Mutating a small helical binder against a PH domain-like protein

The target is the YokE-like PH domain-containing protein from Frankiaceae, and the sequence used here may be one domain of it. Every structure and every effect on binding described below was computed, not measured in a laboratory.

Target sequence: MGAGLFVENPVSVTCFLRGAADAVPPRWSFGVLILDGRTLTWRSFYYCSRNRVTRLPSRLDVEQVREVRGAEKFKIKADLFRIVVCQSTSGRLELGLPALDVPLVRRAIQRDQGESFPVSG

The binder is a minibinder of 94 residues, built mostly from helices.

Starting binder sequence: QEELDKEDIKEFIKALRDHAQRFMKIAKKIGDPSAQELIETLEEMLQRLQRLEEALDREEEYRELTKELFEIFEELQRVIARFYEENPDEFEAQ

Structure prediction before any mutation:
């Protein structure tokens, strides 16, 4: 229980989200990713769905961290954003995050970083 | 631009404050005179965010607060991009 060693306040990160997982928008949408222990919640600012708040799967597997490419630059207009590509039991999803926040989000996703797949930025 | 609700505004403010503070720590470690101007800019942004948070408790409509939050977000992205152009290795240190 790493989180039980001391109480941490939830961390909020500006985040673009898209994917195939349930309740995840299929096209890039902007909002805030809330990191609360092992729980990742995403709150949409512009997503027109009945559920603007989505609890992401608790078992995300980071497959890749990549740069924003091609047409994505028209939606994610900050050169310092990176795309964290994740797999989950309900499908693939991608998080567009400020580069400085990628290690923070990755640690929240991957509680034990020992033999986890390293991300070469 | 649509009006964010109160909870969206609270979360957006927190995300921007958290990000600006992490960036401020990097700028302070550099100690270069050019970083001092960046530090002052970030402090002004943090003060703006604090005033918006205080106003949020008093306001009944959130359109202007929403507009200013997106302006701060865009300004923060420009400030970070310029700093990274001048100090590219600083972000690779994690």

In its predicted pose, the starting design laid helix 1 and helix 3 against the target, with help from the loop before helix 1 and from the short helix 4. At one end, binder Asp5 and Asp8 formed salt bridges with target Arg52, and Asp8 formed another with target Arg43. Binder Leu4 and Asp8 also rested on target Phe45. In the middle, binder Phe12, Phe70 and Phe73 met a greasy patch that included target Phe30, Phe45 and Phe81, while the small Ala15 sat against target Ser12 and Val32. At the other end, binder Arg22 formed a salt bridge with target Asp101 and lay against Leu104, while Phe23 and Phe91 covered target Leu100. This design was the first current lead.

The first mutant carried two mutations in helix 1, Asp18 to Met and Arg22 to Met. The modelled interaction got much weaker, and the binder no longer had a well-defined predicted placement. Asp18 had made only slight contact with target Val11 and Ser12, but Arg22 had held the salt bridge with target Asp101. Methionine has no charge to offer that aspartate, which may have contributed, though the two mutations were not separated. The lead was unchanged.

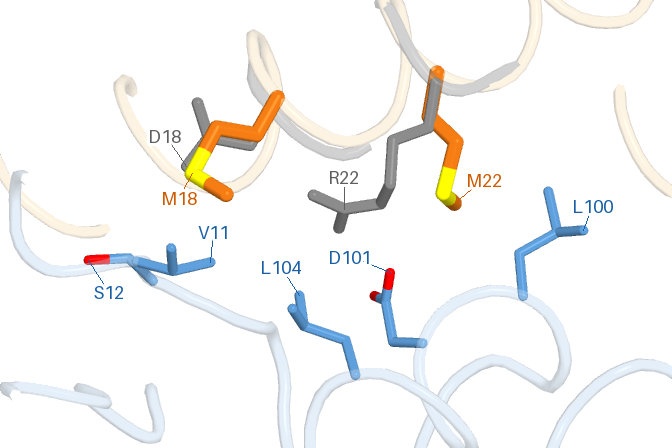
Binder Arg22 to Met and Asp18 to Met, with the old side chains in gray, the new ones in orange and target residues Val11, Ser12, Leu100, Asp101 and Leu104 in blue; the mutant is laid onto the earlier design's pose. Dashes in these pictures mark polar contacts in a single prediction; the text counts only contacts that most of the models share.

The next mutant combined Glu7 to Asp, Glu11 to Arg and Arg22 to Asn in helix 1 with Ile80 to Thr in helix 3. Again the modelled interaction became much weaker, without a reliable pose. Glu11 had lain against target Arg43, and Arg22 had paired with target Asp101; Glu7 had touched Arg43 only lightly, and Ile80 had no steady contact. An arginine at position 11 would be expected to repel target Arg43, but four mutations came together and none can be singled out. The lead stayed as it was.

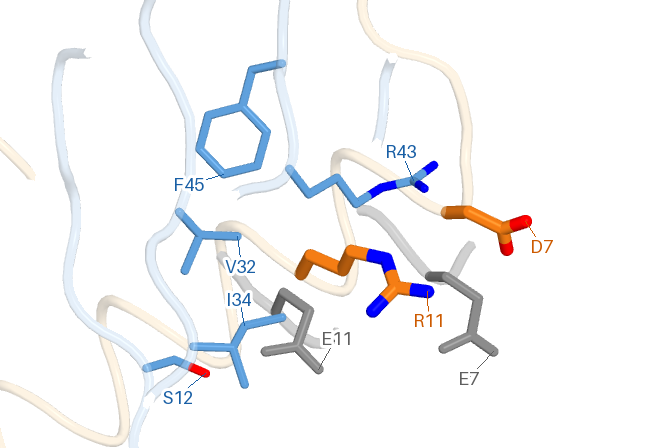
Binder Glu11 to Arg and Glu7 to Asp, shown with target residues Ser12, Val32, Ile34, Arg43 and Phe45.

Next came Asp8 to Leu, near the start of helix 1, paired with Phe91 to Gly in helix 4. This mutant was also predicted to bind much more weakly, and its placement was lost. Asp8 had bridged target Arg43 and Arg52 while resting on Phe45, and Phe91 had covered target Leu100. Leucine is nonpolar and suits a site beside two arginines poorly, a plausible but unproven cause given the second mutation. The current lead was kept.

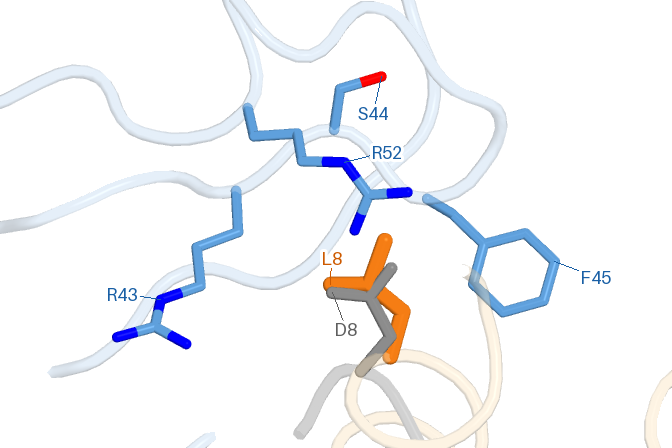
Binder Asp8 to Leu, shown with target residues Arg43, Ser44, Phe45 and Arg52.

A single mutation at the same site followed: Asp8 to Gln. The modelled interaction was much weaker here too, with no dependable pose, so this drop belongs to the one mutation. Glutamine is polar but uncharged, and longer than aspartate. Its extra length may have been hard to fit, although without a settled pose the contacts cannot confirm this. The lead did not change.

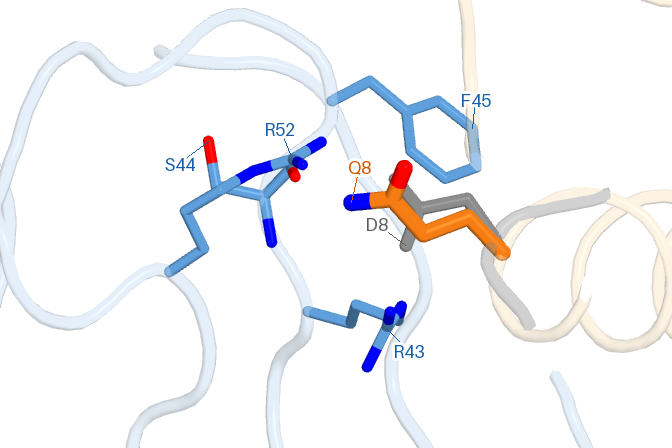
Binder Asp8 to Gln, shown with target residues Arg43, Ser44, Phe45 and Arg52; the mutant is laid onto the earlier design's pose.

Two helix 1 mutations were then combined, Glu7 to Phe and Ala15 to Ser. The modelled interaction got weaker, though not as drastically, and the binder shifted on the target. Phe7 gained packing against target Phe30, Phe45 and Tyr46, where Glu7 had only grazed Arg43. Ser15 kept just light contacts in place of Ala15's packing on target Ser12 and Val32. With the shift, Lys6 gained contacts with target Tyr47 and Cys48 and Asp8 a backbone hydrogen bond with Phe45, but Leu4 and Asp8 lost their packing on Phe45, and Asp5 its salt bridge with Arg52. The new aromatic contacts evidently did not make up for the whole change, and the lead was retained.

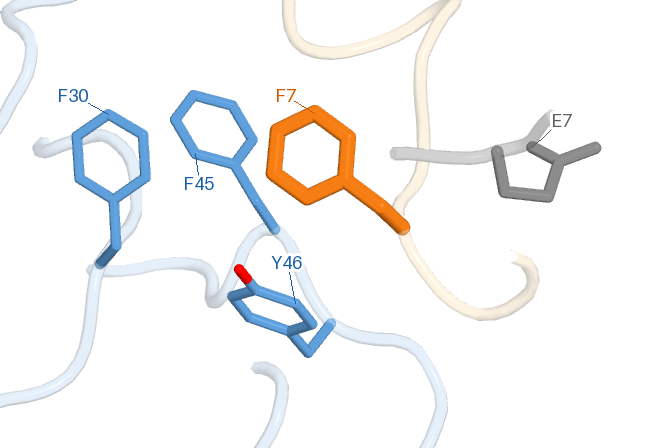
Binder Glu7 to Phe, shown with target residues Phe30, Phe45 and Tyr46; the old binder is laid onto the new pose.

In helix 3, Gln77 to Arg was paired with Ile80 to Val. The modelled interaction fell sharply, and the pose became uncertain. Neither original residue had a steady contact with the target, so the contacts do not explain the result. The lead stood.

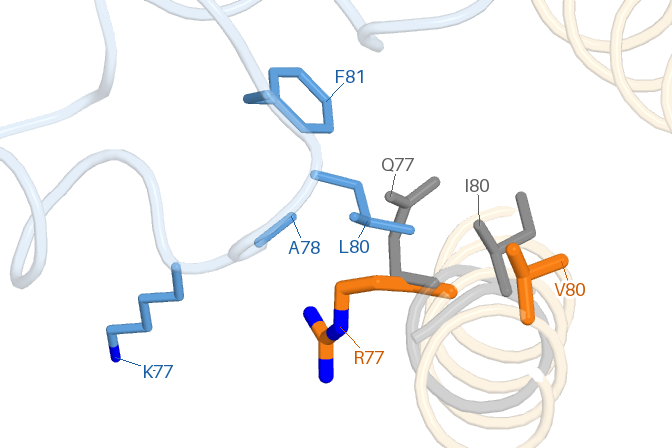
Binder Gln77 to Arg and Ile80 to Val, shown with target residues Lys77, Ala78, Leu80 and Phe81; the mutant is laid onto the earlier design's pose.

Position 8 came up again, now as the single mutation Asp8 to Ser. This time the modelled interaction got stronger. Both salt bridges, with target Arg43 and Arg52, were gone, but Ser8 still packed on target Phe45 and its side chain now hydrogen-bonded to that residue's backbone. Serine is both small and polar, which may be what this spot accommodates. The mutant became the current lead, carrying Ser8 forward.

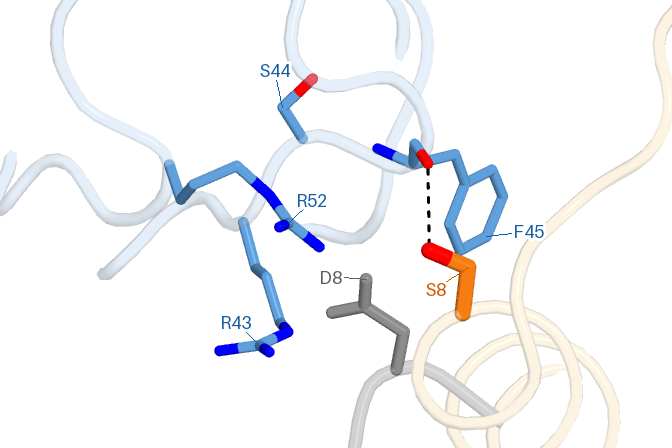
Binder Asp8 to Ser, shown with target residues Arg43, Ser44, Phe45 and Arg52.

On that background, four mutations were made at once: Phe12 to Leu and Arg22 to Gln in helix 1, Phe73 to Trp in helix 3, and Gln94 to Ala in the tail. The modelled interaction was much weaker, and no trustworthy pose remained. Phe12 had packed on target Thr14 and Phe45, Phe73 on Thr14 and Phe81, and Arg22 had paired with Asp101, while Gln94 made only passing contact. Losing the positive charge opposite Asp101 is one likely contributor, but the mutations cannot be told apart. The Ser8 design remained the lead.

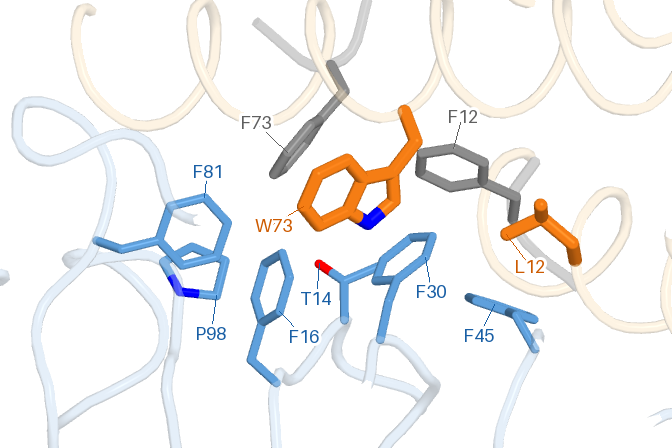
Binder Phe73 to Trp and Phe12 to Leu, shown with target residues Thr14, Phe16, Phe30, Phe45, Phe81 and Pro98.

Two helix 3 mutations came next, Tyr62 to Leu and Ile80 to Ser. The modelled interaction got stronger. Residue 62 had no steady target contact before or after, and Ser80 gave up the packing of Ile80 on target Leu100. Elsewhere, Ser8 gained a hydrogen bond to target Arg43, Glu7 packed on Arg43 and His19 on Leu100. Against that, Glu2 lost a hydrogen bond from its backbone to Tyr46, Glu11 its packing on Arg43, and Tyr84 its packing on Leu100. This mixed balance does not clearly explain the gain, nor does it show which mutation mattered. Both were carried forward in the new lead.

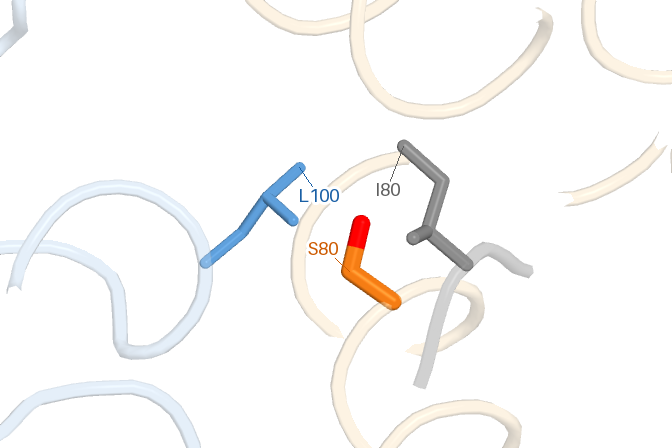
Binder Ile80 to Ser, shown with target residue Leu100.

The next mutant held Gln1 to Met in the leading loop, Glu7 to Asp and Arg22 to Ile in helix 1, and Phe91 to Pro in helix 4. Its modelled interaction was much weaker, and the placement was again unclear. Arg22 had paired with target Asp101 and packed on Leu104, Glu7 had packed on Arg43, and Phe91 had covered Leu100; Gln1 only brushed Tyr46. Isoleucine cannot replace arginine's charge, which may be part of the reason, but the combination hides each share. The lead was not replaced.

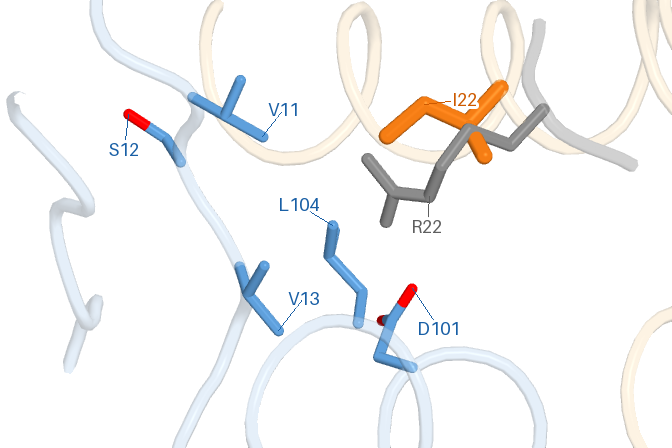
Binder Arg22 to Ile, shown with target residues Val11, Ser12, Val13, Asp101 and Leu104.

Asp5 to Tyr, in the loop before helix 1, was then joined with Ile26 to Thr near that helix's far end. The modelled interaction weakened greatly, and the pose could not be trusted. Asp5 had formed a salt bridge with target Arg52, and Ile26 had made slight contact with Leu100. These contacts alone do not settle why the drop was so large. The lead was kept.

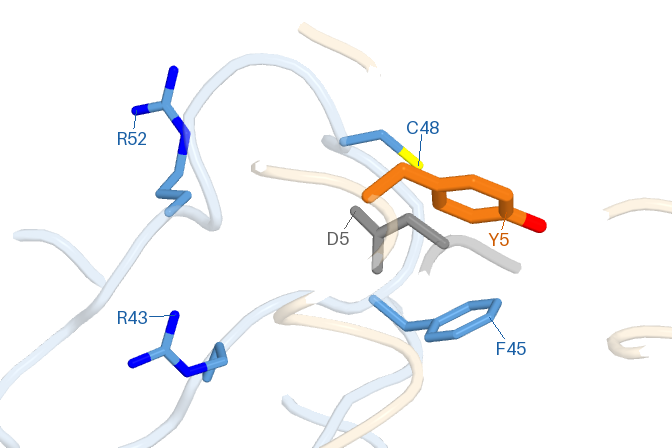
Binder Asp5 to Tyr, shown with target residues Arg43, Phe45, Cys48 and Arg52.

Leu4 to Ile in the loop and Phe12 to Val in helix 1 made up the following mutant. The modelled interaction got weaker, though the pose remained readable. Ile4 kept the packing of Leu4 on target Phe45 and Tyr46. Val12 still touched Phe45 and gained Val32, but lost Thr14 and Phe30. Around them, Asp5 gained a salt bridge with Arg43, while Ser8 lost its hydrogen bond to the same arginine. Valine is smaller than phenylalanine and not aromatic, so it probably fills this greasy patch less well. The lead stayed in place.

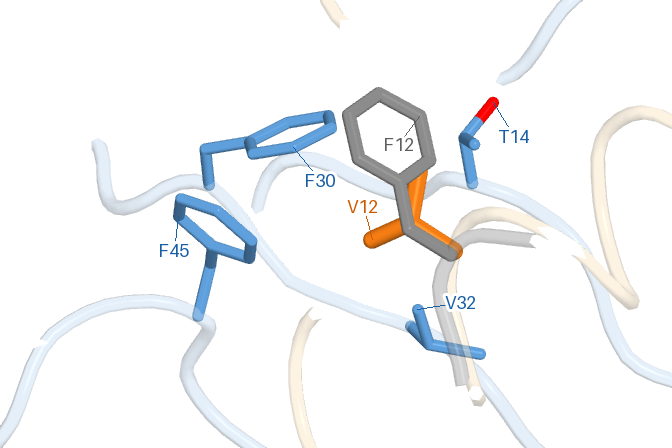
Binder Phe12 to Val, shown with target residues Thr14, Phe30, Val32 and Phe45.

Four more mutations were tried together: Gln1 to Lys, Glu2 to Ile and Glu3 to Ser in the leading loop, and Leu16 to Ala in helix 1. The modelled interaction became much weaker, with no clear placement. Only Glu2 had a firm contact, packing on target Tyr46; the others made light contacts with Tyr46 or, for Leu16, Thr14. That is too little to explain so large a loss. The lead was unaltered.

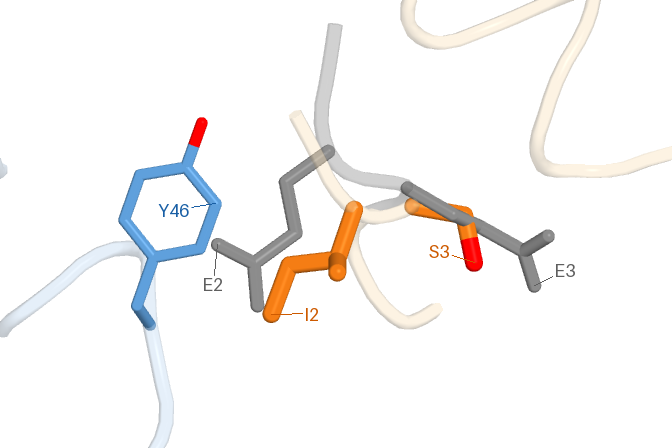
Binder Glu2 to Ile and Glu3 to Ser, shown with target residue Tyr46; the mutant is laid onto the earlier design's pose.

A single helix 1 mutation, Ala15 to Ile, was next. The modelled interaction got much weaker, and the binder shifted. Ile15 still packed on target Ser12, but met Val32 where Ala15 had met Val13. Glu11 gained a salt bridge with Arg43, whereas Asp5 lost its salt bridge with Arg52, Ser8 its hydrogen bond to Arg52 and Glu7 its packing on Arg43. The likeliest reason is size: isoleucine is much bulkier than alanine in a close-packed spot. The lead remained.

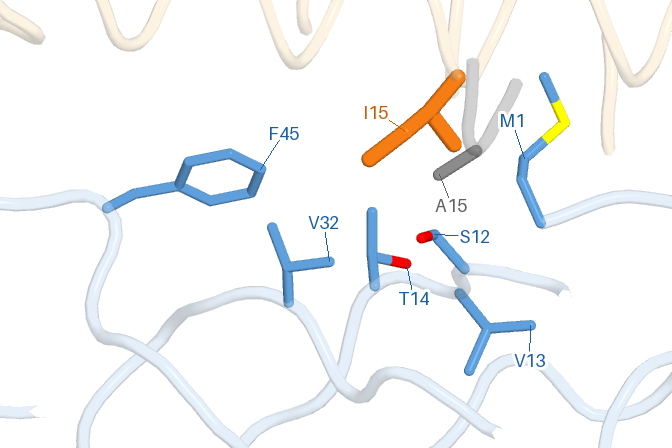
Binder Ala15 to Ile, shown with target residues Met1, Ser12, Val13, Thr14, Val32 and Phe45.

Another mutant combined Leu4 to Met and Asp5 to Pro in the loop, Glu11 to Asp in helix 1, and Gln77 to Tyr in helix 3. The modelled interaction got stronger. Met4 kept the packing on target Phe45 and Tyr46, while Pro5 gave up the salt bridge with Arg52. Asp11 formed a salt bridge with Arg43 and packed on Val32 and Phe45. Tyr77 packed on Pro98, Leu100 and Asp101 and hydrogen-bonded to Asp101, where Gln77 had packed on Leu80 and Pro98. Ser8 lost its hydrogen bond to Arg43. Tyrosine's aromatic ring and polar hydroxyl suit such a mixed surface, a plausible source of some of the gain, though nothing isolates it. All four mutations passed into the new lead.

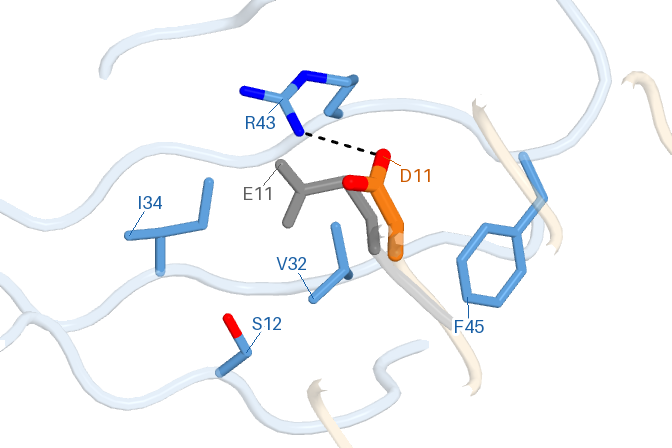
Binder Glu11 to Asp, shown with target residues Ser12, Val32, Ile34, Arg43 and Phe45.

Met45 to Lys in helix 2 was then paired with Glu74 to Asp in helix 3. The modelled interaction was essentially unchanged. Residue 45 had no steady target contact in either form. Asp74 kept the salt bridge with target Lys77 but lost the packing of Glu74 on Lys77 and Leu80, as might be expected of a shorter acid. The mutations were not adopted.

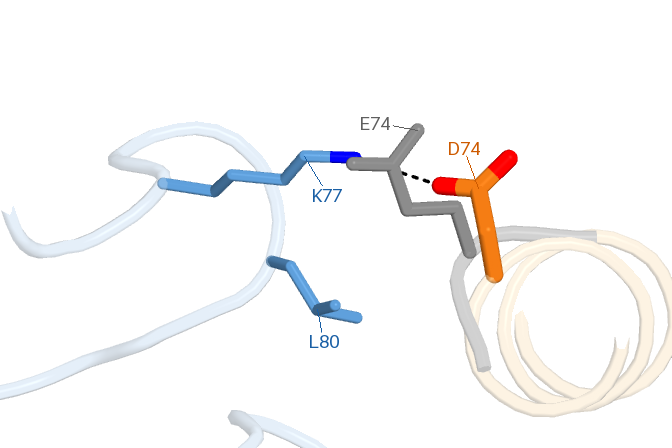
Binder Glu74 to Asp in the mutant that also carries Met45 to Lys, shown with target residues Lys77 and Leu80.

Glu74 to Asp was also made alone. The modelled interaction again stayed about level with the lead. The contacts changed in the same way: the salt bridge with target Lys77 survived and the packing did not. Keeping the negative charge may be enough here. Glu74 was retained.

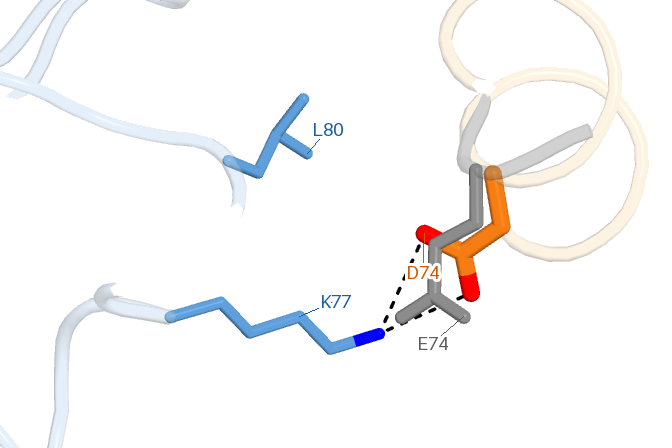
Binder Glu74 to Asp as a single mutation, shown with target residues Lys77 and Leu80.

The best design overall was therefore the mutant that brought in Met4, Pro5, Asp11 and Tyr77, on top of the earlier Ser8, Leu62 and Ser80. Its modelled interaction was far stronger than that of the starting design, and its predicted pose was confident.

Final binder sequence: QEEMPKESIKDFIKALRDHAQRFMKIAKKIGDPSAQELIETLEEMLQRLQRLEEALDREEELRELTKELFEIFEELYRVSARFYEENPDEFEAQ

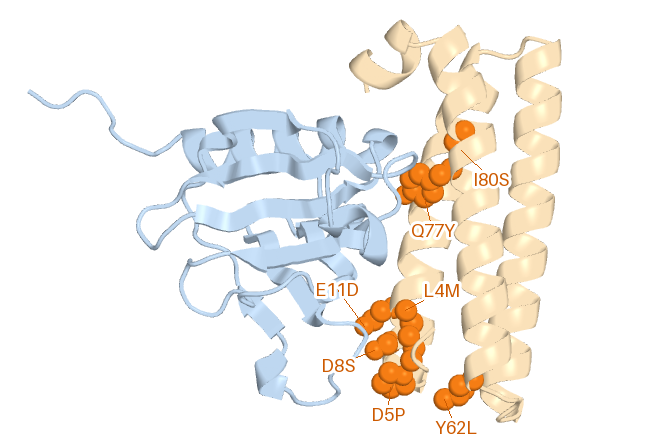
The whole final complex, with the target in pale blue, the binder in pale orange and the side chains that differ from the start as orange spheres.

Taken together, the predictions favor a binder that presents helix 1 and helix 3 to this target, with a different chemistry in each region. Near target Phe45 and Arg43, they favor a small polar residue at binder position 8: serine was predicted to improve on aspartate, while glutamine alone, and leucine in a pair, fared much worse. An acid at position 11 suits Arg43, and aspartate there was part of an improved combination; arginine appeared only in a failed one. Position 4 wants a greasy side chain on Phe45 and Tyr46. The salt bridge from Asp5 to Arg52 seems dispensable, since proline was tolerated among other mutations, although tyrosine came with a large loss.

In the middle, phenylalanine is favored at position 12, where leucine and valine both appeared in weaker combinations. Phe70 and Phe73 add aromatic packing; Phe70 was never varied, and tryptophan at 73 was tried only in a failed group. Position 15 should stay small: isoleucine alone was costly, and even serine was part of a weaker pair.

Toward target Asp101, arginine is the safest choice at position 22. All four uncharged replacements came with large predicted losses, though always alongside other mutations. Tyrosine at 77 can reach Pro98, Leu100 and Asp101, and an acid at 74 suits Lys77, with glutamate and aspartate predicted to be about equal. What to avoid, then, is bulk at positions 8 and 15, a positive charge facing Arg43, and the loss of positive charge facing Asp101.